# Side-chain substitutions in a minibinder against a Bacteroidota Fic protein

The target is a Fic family protein from Bacteroidota, or possibly one domain of it. The site is a largely hydrophobic helical surface bordered by charged residues and loops. A 78-residue minibinder meets it with its first helix, several strands and adjoining loops.

Target sequence: MFPAARFLQVSMIEFENEILNNLLDKYEKFDSVFLTDIARVHAELLYIHPFREGNGRTARLLLNLMLRKNGWEILDFTKMNEELFEKYIFAVQSASMKNYQPMIEVIELLL

Starting binder: MKLTAEEYMLAVFKTLKKFGIKSNIIVNGALWILVDEDTLVRIVPVGDSLEPTIYKIGKTMPKEKFERIKKLIKEANQ

Predicted structure:
């Protein structure tokens, strides 16, 4: 039985079309365009799967891989205090409104 | 929109590809990523979550197993 597999492909097509296909083919430097795009990917990955424990660790690993691939230092999530964590949760929720500025700010604070 | 852990793993896999992070493979339901010459990450669905584990060659993973997985990754991306 594969009706779920068909729905899975549709959900993945939406993520690809709305998020991944809107990224640049190549990023030459760390700038506001790159920062905005990694924030979009990070926030959307966390938003589209609501369980935050293991998925949060995986998403943060992926974010640091994207940063390293483009020549930047990885983020230090041990800097996250209660206030910054509340901002982070808000940033993930803001993705539902296509508002990625809160996530950009969180990433900047962790740099 | 709500994804299963397996769907979420596929989303992570496609994101890796889009950013040109090609040193990875899906084998037996786990996503393996070669992060450095000495470091593998294994990402596997556990319940409704993805769980990452970091392996270091000769420390948390035997060298022989590490090199075998590295070979599979390289063969899949040639």
């Amino acid at each position: 039985m594969f009706p779920a597999a068909r729905f899975l492909q549709v959900s993945m097509i939406e993520f690809e079309n709305e998020i991944l296909n809107n990224l640049l083919d190549k990023y030459e430097k760390f700038d506001s365009v790159f920062l905005t795009d990694i924030a979009r990917v990070h926030a959307e990955l966390l938003y589209i799967h609501p369980f935050r424990e293991g998925n949060g660790r995986t998403a943060r690993l992926l974010l640091n891989l994207m940063l390293r691939k483009n020549g930047w230092e990885i983020l230090d999530f041990t800097k996250m205090n209660e206030e910054l964590f509340e901002k982070y949760i808000f940033a993930v929720q803001s993705a539902s409104m296509k508002n990625y500025q809160p996530m950009i700010e969180v990433i900047e604070l962790l740099l | 929109m709500k994804l299963t852990a397996e769907e979420y793993m596929l989303a992570v896999f496609k994101t890796l590809k889009k950013f040109g992070i090609k040193s990875n493979i899906i084998v037996n339901g786990a996503l393996w990523i070669l992060v450095d010459e000495d470091t593998l990450v294994r990402i596997v669905p556990v319940g409704d979550s993805l769980e990452p584990t970091i392996y270091k060659i000769g420390k948390t993973m035997p060298k022989e197993k590490f090199e075998r997985i590295k070979k599979l990754i390289k063969e899949a991306n040639q």

Nothing here has been assayed: all structures and effects on binding are a model's predictions. Each variant is built on and compared with the baseline, the best design up to that point. Substitutions are always in the binder.

## 1. K2R

Lys2, in the binder's N-terminal loop, only grazes target Ile48. Placed in the baseline, K2R is predicted to leave binding about where it was, and is not retained. Arginine packs against target Pro50 and Phe51, but exchanging one long cationic side chain for another apparently adds little.

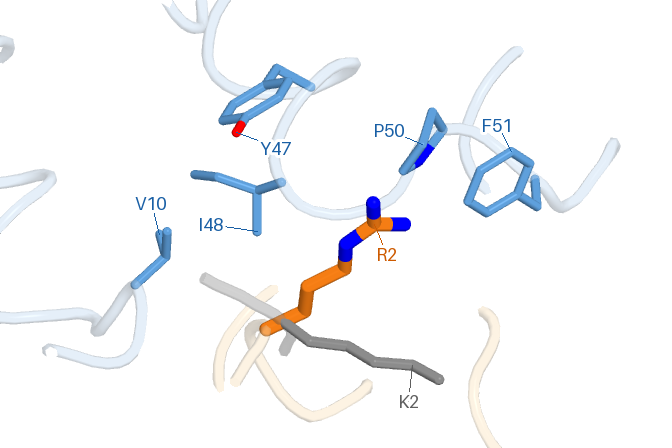
K2R beside target Ile48, Pro50 and Phe51, with the old side chain gray, the new one orange and target residues blue. In every panel, a dashed line is a polar contact in that particular model; a bond that most other predictions lack is treated as absent in the text.

## 2. A11D and S49A

Ala11, in the first helix, packs against target Met12 and Phe15, while Ser49 brushes target Gly54 and Asn55. With A11D and S49A, the binder is expected to hold the target far less firmly, and the baseline stands. No reliable pose emerges. A carboxylate pressed into a nonpolar patch is a plausible cause, although the substitutions are not separated.

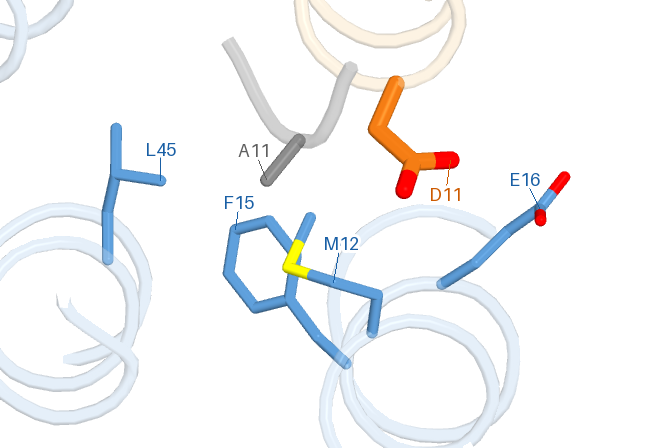
A11D near target Met12, Phe15, Glu16 and Leu45.

## 3. D36Q

Asp36, on the second strand, forms a salt bridge with target Arg68. The D36Q variant's computed binding is much worse than the baseline's, and it is discarded. Glutamine hardly reaches the arginine, and a new hydrogen bond from binder Lys18 to target Asn21 does not compensate. The missing charge pair probably explains the loss.

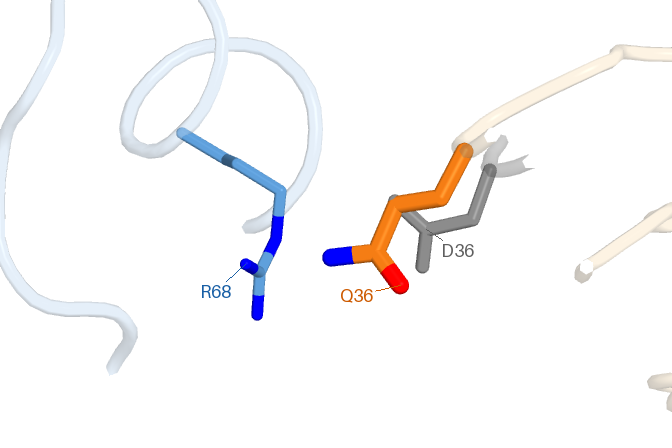
D36Q beside target Arg68.

## 4. E51Q

Glu51, on the fourth strand, forms a salt bridge with target Arg57. E51Q yields a binder predicted to grip about as firmly as the baseline, which is kept. Glutamine hydrogen-bonds to the same arginine, suggesting that a neutral polar partner suffices here.

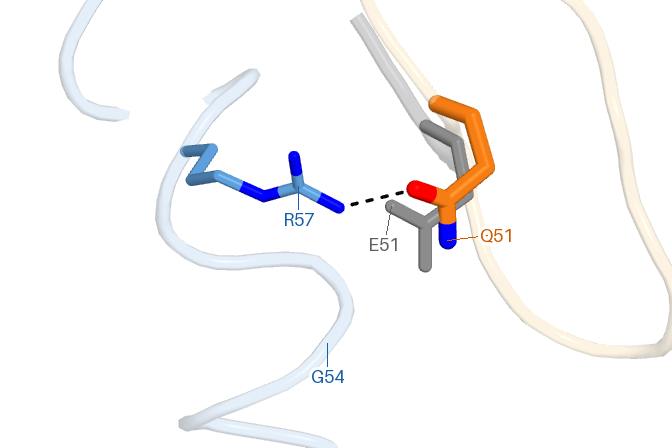
E51Q near target Gly54 and Arg57.

## 5. P45V and I54T

Neither Pro45, on the third strand, nor Ile54, on the fourth, makes steady contact with the target. In the variant carrying P45V and I54T, modelled recognition is better, and this becomes the baseline. Val45 and binder Ala5 now pack against target Phe51, whereas Thr54 has no steady partner. Nonpolar cover for the aromatic ring may be the benefit, but neither substitution can be credited alone.

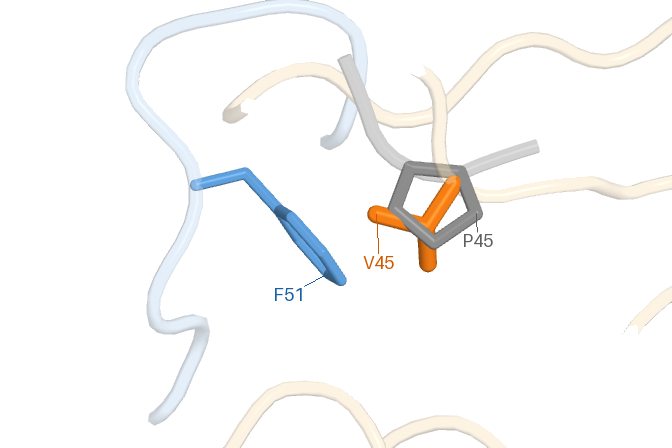
P45V beside target Phe51.

## 6. I43Y

Ile43, on the third strand, packs against target Thr58. I43Y is predicted to be strongly unfavorable for binding and is rejected. Tyrosine keeps that contact and reaches target Leu61, but binder Tyr8 loses its hydrogen bond to the backbone of target Leu45. The ring may fit poorly enough to disturb neighboring packing.

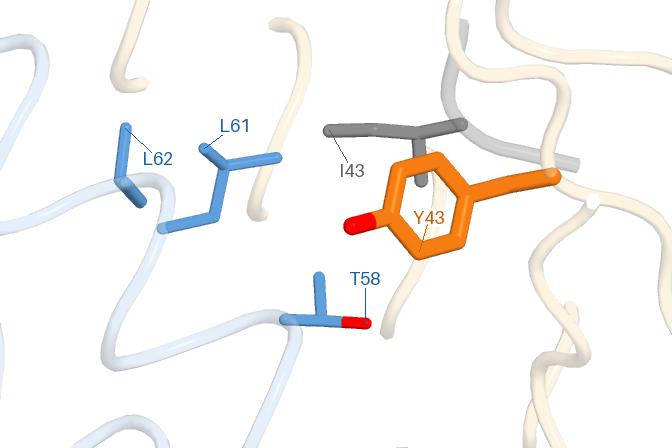
I43Y near target Thr58, Leu61 and Leu62.

## 7. K17V

Lys17, in the first helix, has no steady target partner. K17V shifts predicted binding unfavorably, so lysine stays. Valine has no partner either, yet binder Ala5 and Tyr8 lose contact with target Phe51. The effect seems indirect, perhaps reflecting valine's low helix propensity.

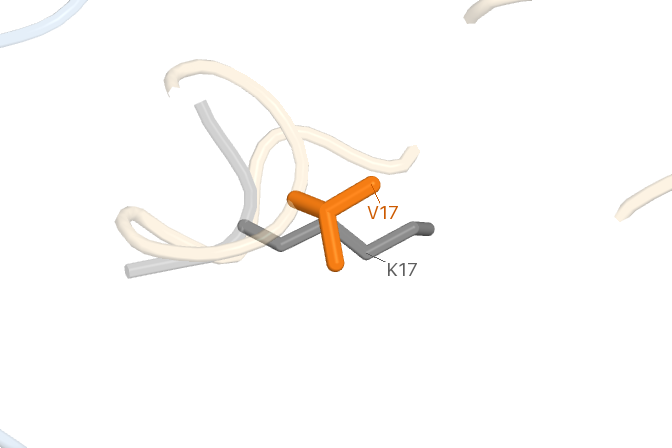
K17V, with no target residue close enough to be drawn.

## 8. D36L

Asp36, still bridged to target Arg68, is now replaced by leucine. With D36L, the binder is modelled as holding the target much less firmly, and aspartate is retained. The complex has no dependable pose. Since both polar and hydrophobic neutral replacements fare badly, the negative charge is probably what matters.

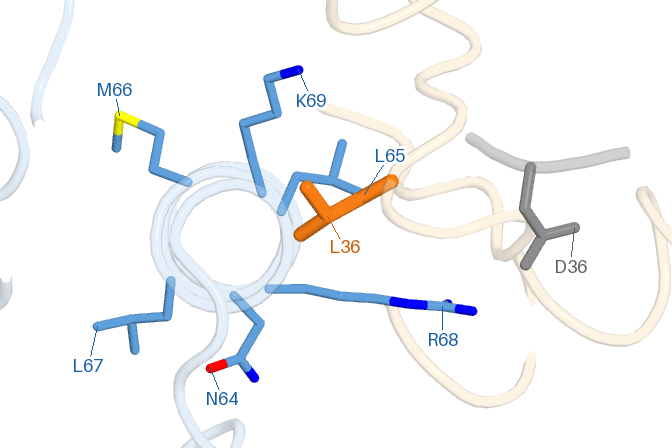
D36L laid onto the earlier design's pose, near target Leu65, Arg68 and Lys69.

## 9. K65E

Lys65, in the binder's second helix, makes no steady target contact. The K65E variant's computed binding is better, making it the new baseline. Glutamate also stays clear of the target. Elsewhere, binder Phe19 gains a backbone hydrogen bond to target Asn70 and binder Ile43 reaches target Leu62, while binder Gly20 loses its bond to target Lys69. These contacts do not explain how the distant charge reversal acts.

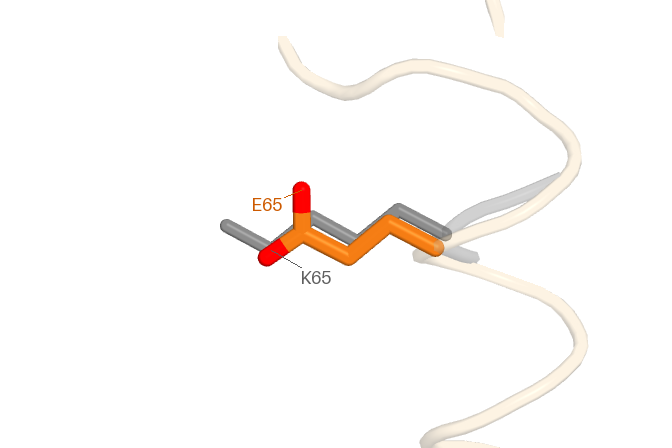
K65E, with no target residue near enough to be drawn.

## 10. R42E and V45P

On the third strand, Arg42 lacks a steady partner and Val45 packs against target Phe51. R42E with V45P yields a binder expected to grip far less firmly, and both are dropped. Neither new residue holds a target contact, and the backbone hydrogen bond between binder Leu3 and target Ile48 disappears. The result fits a useful role for valine, though the charge reversal may also contribute.

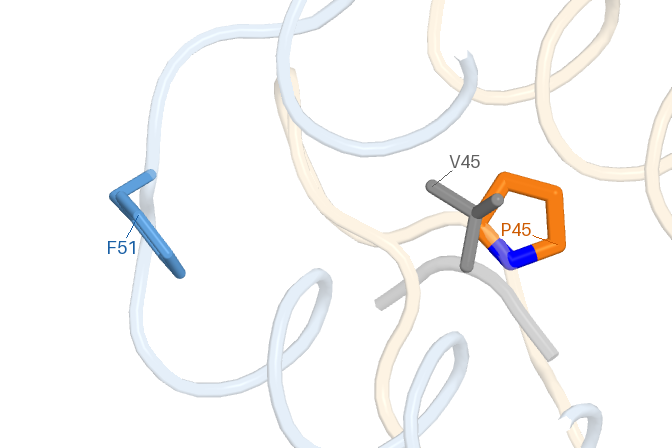
V45P beside target Phe51.

## 11. F19M

Phe19, in the first helix, packs against target Leu23, Tyr27, Phe34, Asp37, Ile38, Val41 and Met66, and its backbone bonds to target Asn70. In the F19M variant, predicted recognition is poorer, so phenylalanine remains. Methionine keeps only Leu23, Tyr27 and Met66. A slender, flexible chain presumably fills this pocket less completely than a ring.

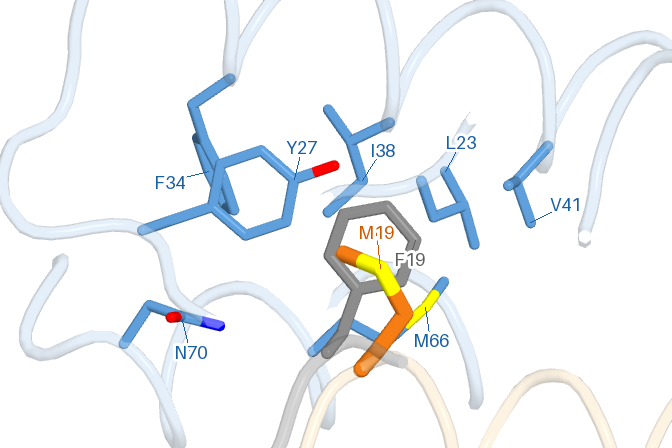
F19M among target Leu23, Tyr27, Phe34, Ile38, Val41 and Met66.

## 12. Y8L and L16A

In the first helix, Tyr8 packs against target Leu45, His49, Pro50 and Phe51, and Leu16 against target Leu62. Together, Y8L and L16A are computed to be highly unfavorable for binding, and neither is kept. The pose becomes uncertain. Both remove bulk from the helix's binding face, a likely cause that this variant cannot apportion between them.

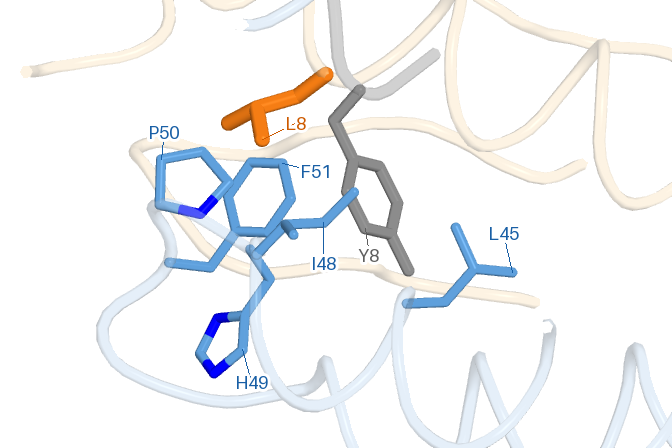
Y8L laid onto the earlier design's pose, near target Leu45, His49, Pro50 and Phe51.

## 13. T15P and V45T

Thr15, in the first helix, contacts target Val41, and Val45 contacts target Phe51. Introducing T15P and V45T shifts predicted binding sharply for the worse, leaving the baseline in place. The binder moves: Pro15 meets target Leu20 and Leu23, and Thr45 has no steady partner. Proline may distort the helix and threonine may be too polar for the target's ring, but their effects are confounded.

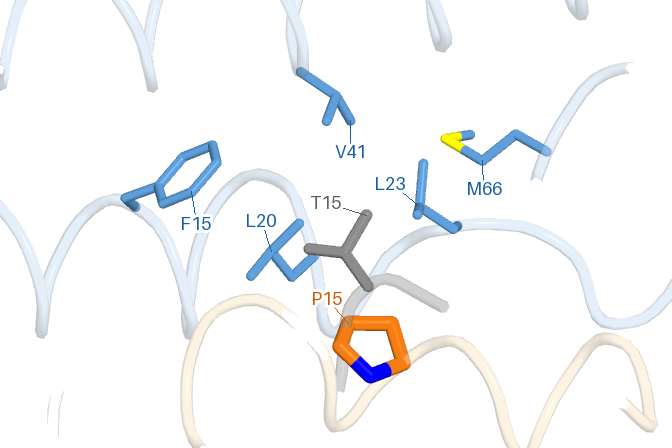
T15P near target Leu20, Leu23 and Val41.

## 14. K2Y

In the current baseline, Lys2 packs against target His49 and makes a backbone hydrogen bond to target Ser11. With K2Y, the binder is predicted to hold the target less firmly, and lysine is kept. Tyrosine touches target His49 and Pro50, but the hydrogen bond is gone, as are the contacts of binder Ala5 and Tyr8 with target Phe51. Given arginine's earlier tolerance, this loop may prefer a flexible, cationic side chain.

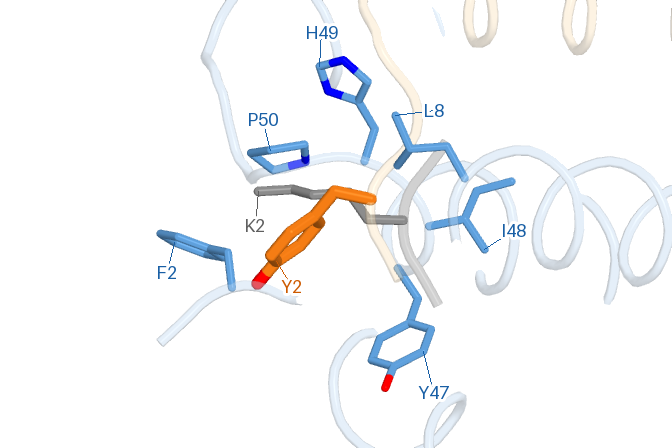
K2Y near target Ile48, His49 and Pro50.

## 15. Y8L

Tyr8, which lies against target Leu45, His49, Pro50 and Phe51, is now replaced on its own. The Y8L variant's computed binding is worse, and it is set aside. Leucine touches only target His49 and Asn55, apparently lacking the ring's reach. The decline is milder than in variant 12, implying that L16A added to the damage there.

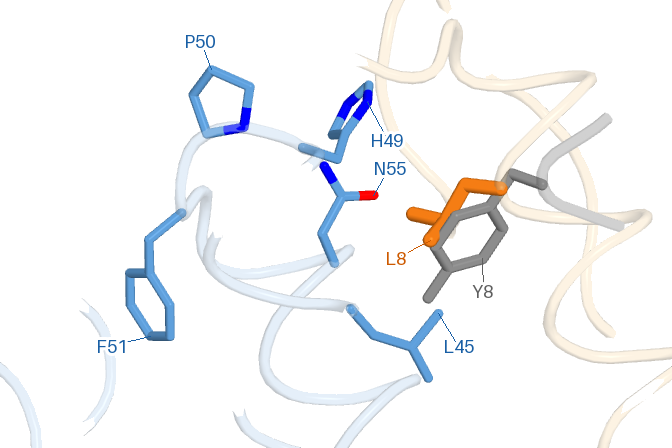
Y8L near target Leu45, His49, Pro50, Phe51 and Asn55.

## 16. I43M

Ile43 now packs against target Thr58 and Leu62. I43M yields a binder predicted to grip far less firmly, so isoleucine stays. Methionine trades Leu62 for target Leu61, and binder Tyr8 loses target Phe51. As tyrosine also reaches Leu61 and fares badly, the position seems to need a compact, branched shape as well as hydrophobicity.

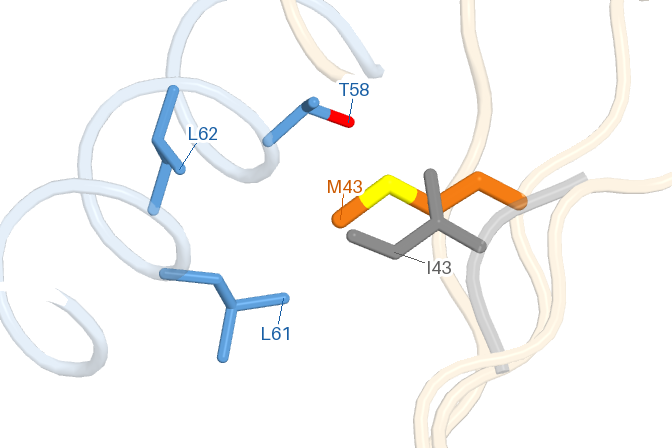
I43M near target Thr58, Leu61 and Leu62.

## 17. D48S

Asp48, in a binder loop, engages target Arg52 through packing, a salt bridge and a hydrogen bond between backbones. In the D48S variant, modelled recognition is essentially intact, and the baseline is unchanged. Serine preserves only the backbone bond, suggesting that the side-chain pairing contributes little.

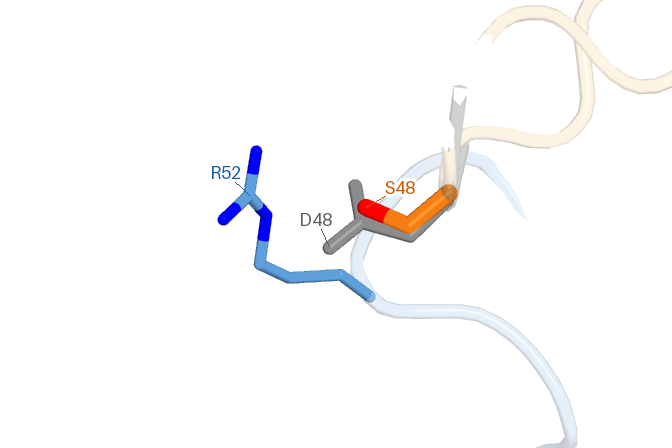
D48S beside target Arg52.

## 18. Y8T

Threonine replaces Tyr8, the ring resting on target Leu45, His49, Pro50 and Phe51. Y8T is predicted to be severely unfavorable for binding and is not adopted. No trustworthy pose is found. The progression from tyrosine through leucine to threonine suggests that this site needs a large, preferably aromatic, surface.

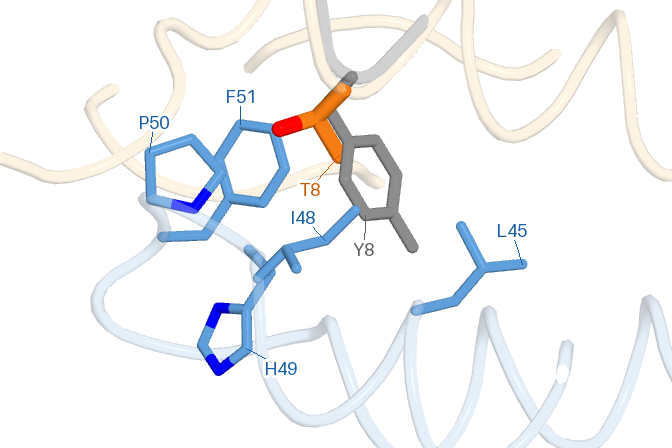
Y8T laid onto the earlier design's pose, near target Leu45, His49, Pro50 and Phe51.

## 19. L3Q and P52V

Leu3 packs against target Ser11, Met12 and Ile48 and pairs with the backbone of Ile48, while Pro52 rests on target Arg57 and Thr58. Placed in the baseline, L3Q and P52V shift computed binding steeply downward, and both are rejected. Gln3 has no steady contact, and Val52 only skims target Gly54, Arg57 and Thr58. Loss of the hydrophobic N-terminal anchor is a plausible cause, but either substitution could be responsible.

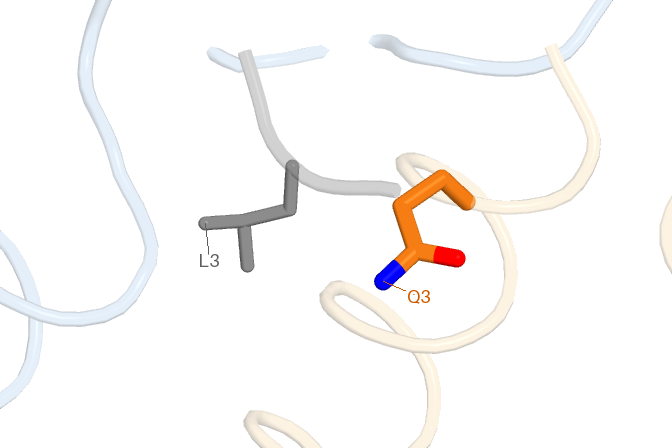
L3Q with the old binder laid onto the new pose, and no target residue close enough to be drawn.

## The final design and what the target asks of a binder

The best design is variant 9, carrying P45V, I54T and K65E. Its predicted binding is far better than the starting binder's, and its interface is modelled with confidence.

Final binder: MKLTAEEYMLAVFKTLKKFGIKSNIIVNGALWILVDEDTLVRIVVVGDSLEPTTYKIGKTMPKEEFERIKKLIKEANQ

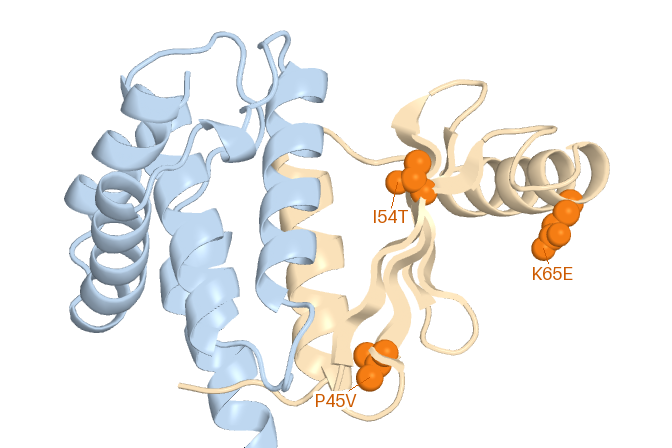
The final complex, with the target pale blue, the binder pale orange and side chains that differ from the start as orange spheres.

The predictions favor aromatic anchors in the first helix: Tyr8 against target Leu45 and the His49 to Phe51 loop, and Phe19 in the pocket lined by target Tyr27, Phe34, Ile38 and Met66. They also favor compact Ile43 over target Thr58 and Leu62. Paired substitutions support, less directly, a small nonpolar Ala11, hydrophobic Leu3 and Leu16, and Val45 against target Phe51.

Charge matters selectively. Binder position 36 favors aspartate, although its bridge to target Arg68 is not among the final model's contacts, whereas positions 48 and 51 tolerate neutral polar residues. Position 2 accepts lysine or arginine more readily than tyrosine. Away from the interface, the models prefer glutamate to lysine at 65 and lysine to valine at 17.

The predictions argue against shrinking the aromatic anchors, lengthening the side chain at 43 or neutralizing 36 and, more tentatively, against placing charge or proline on the first helix's hydrophobic face.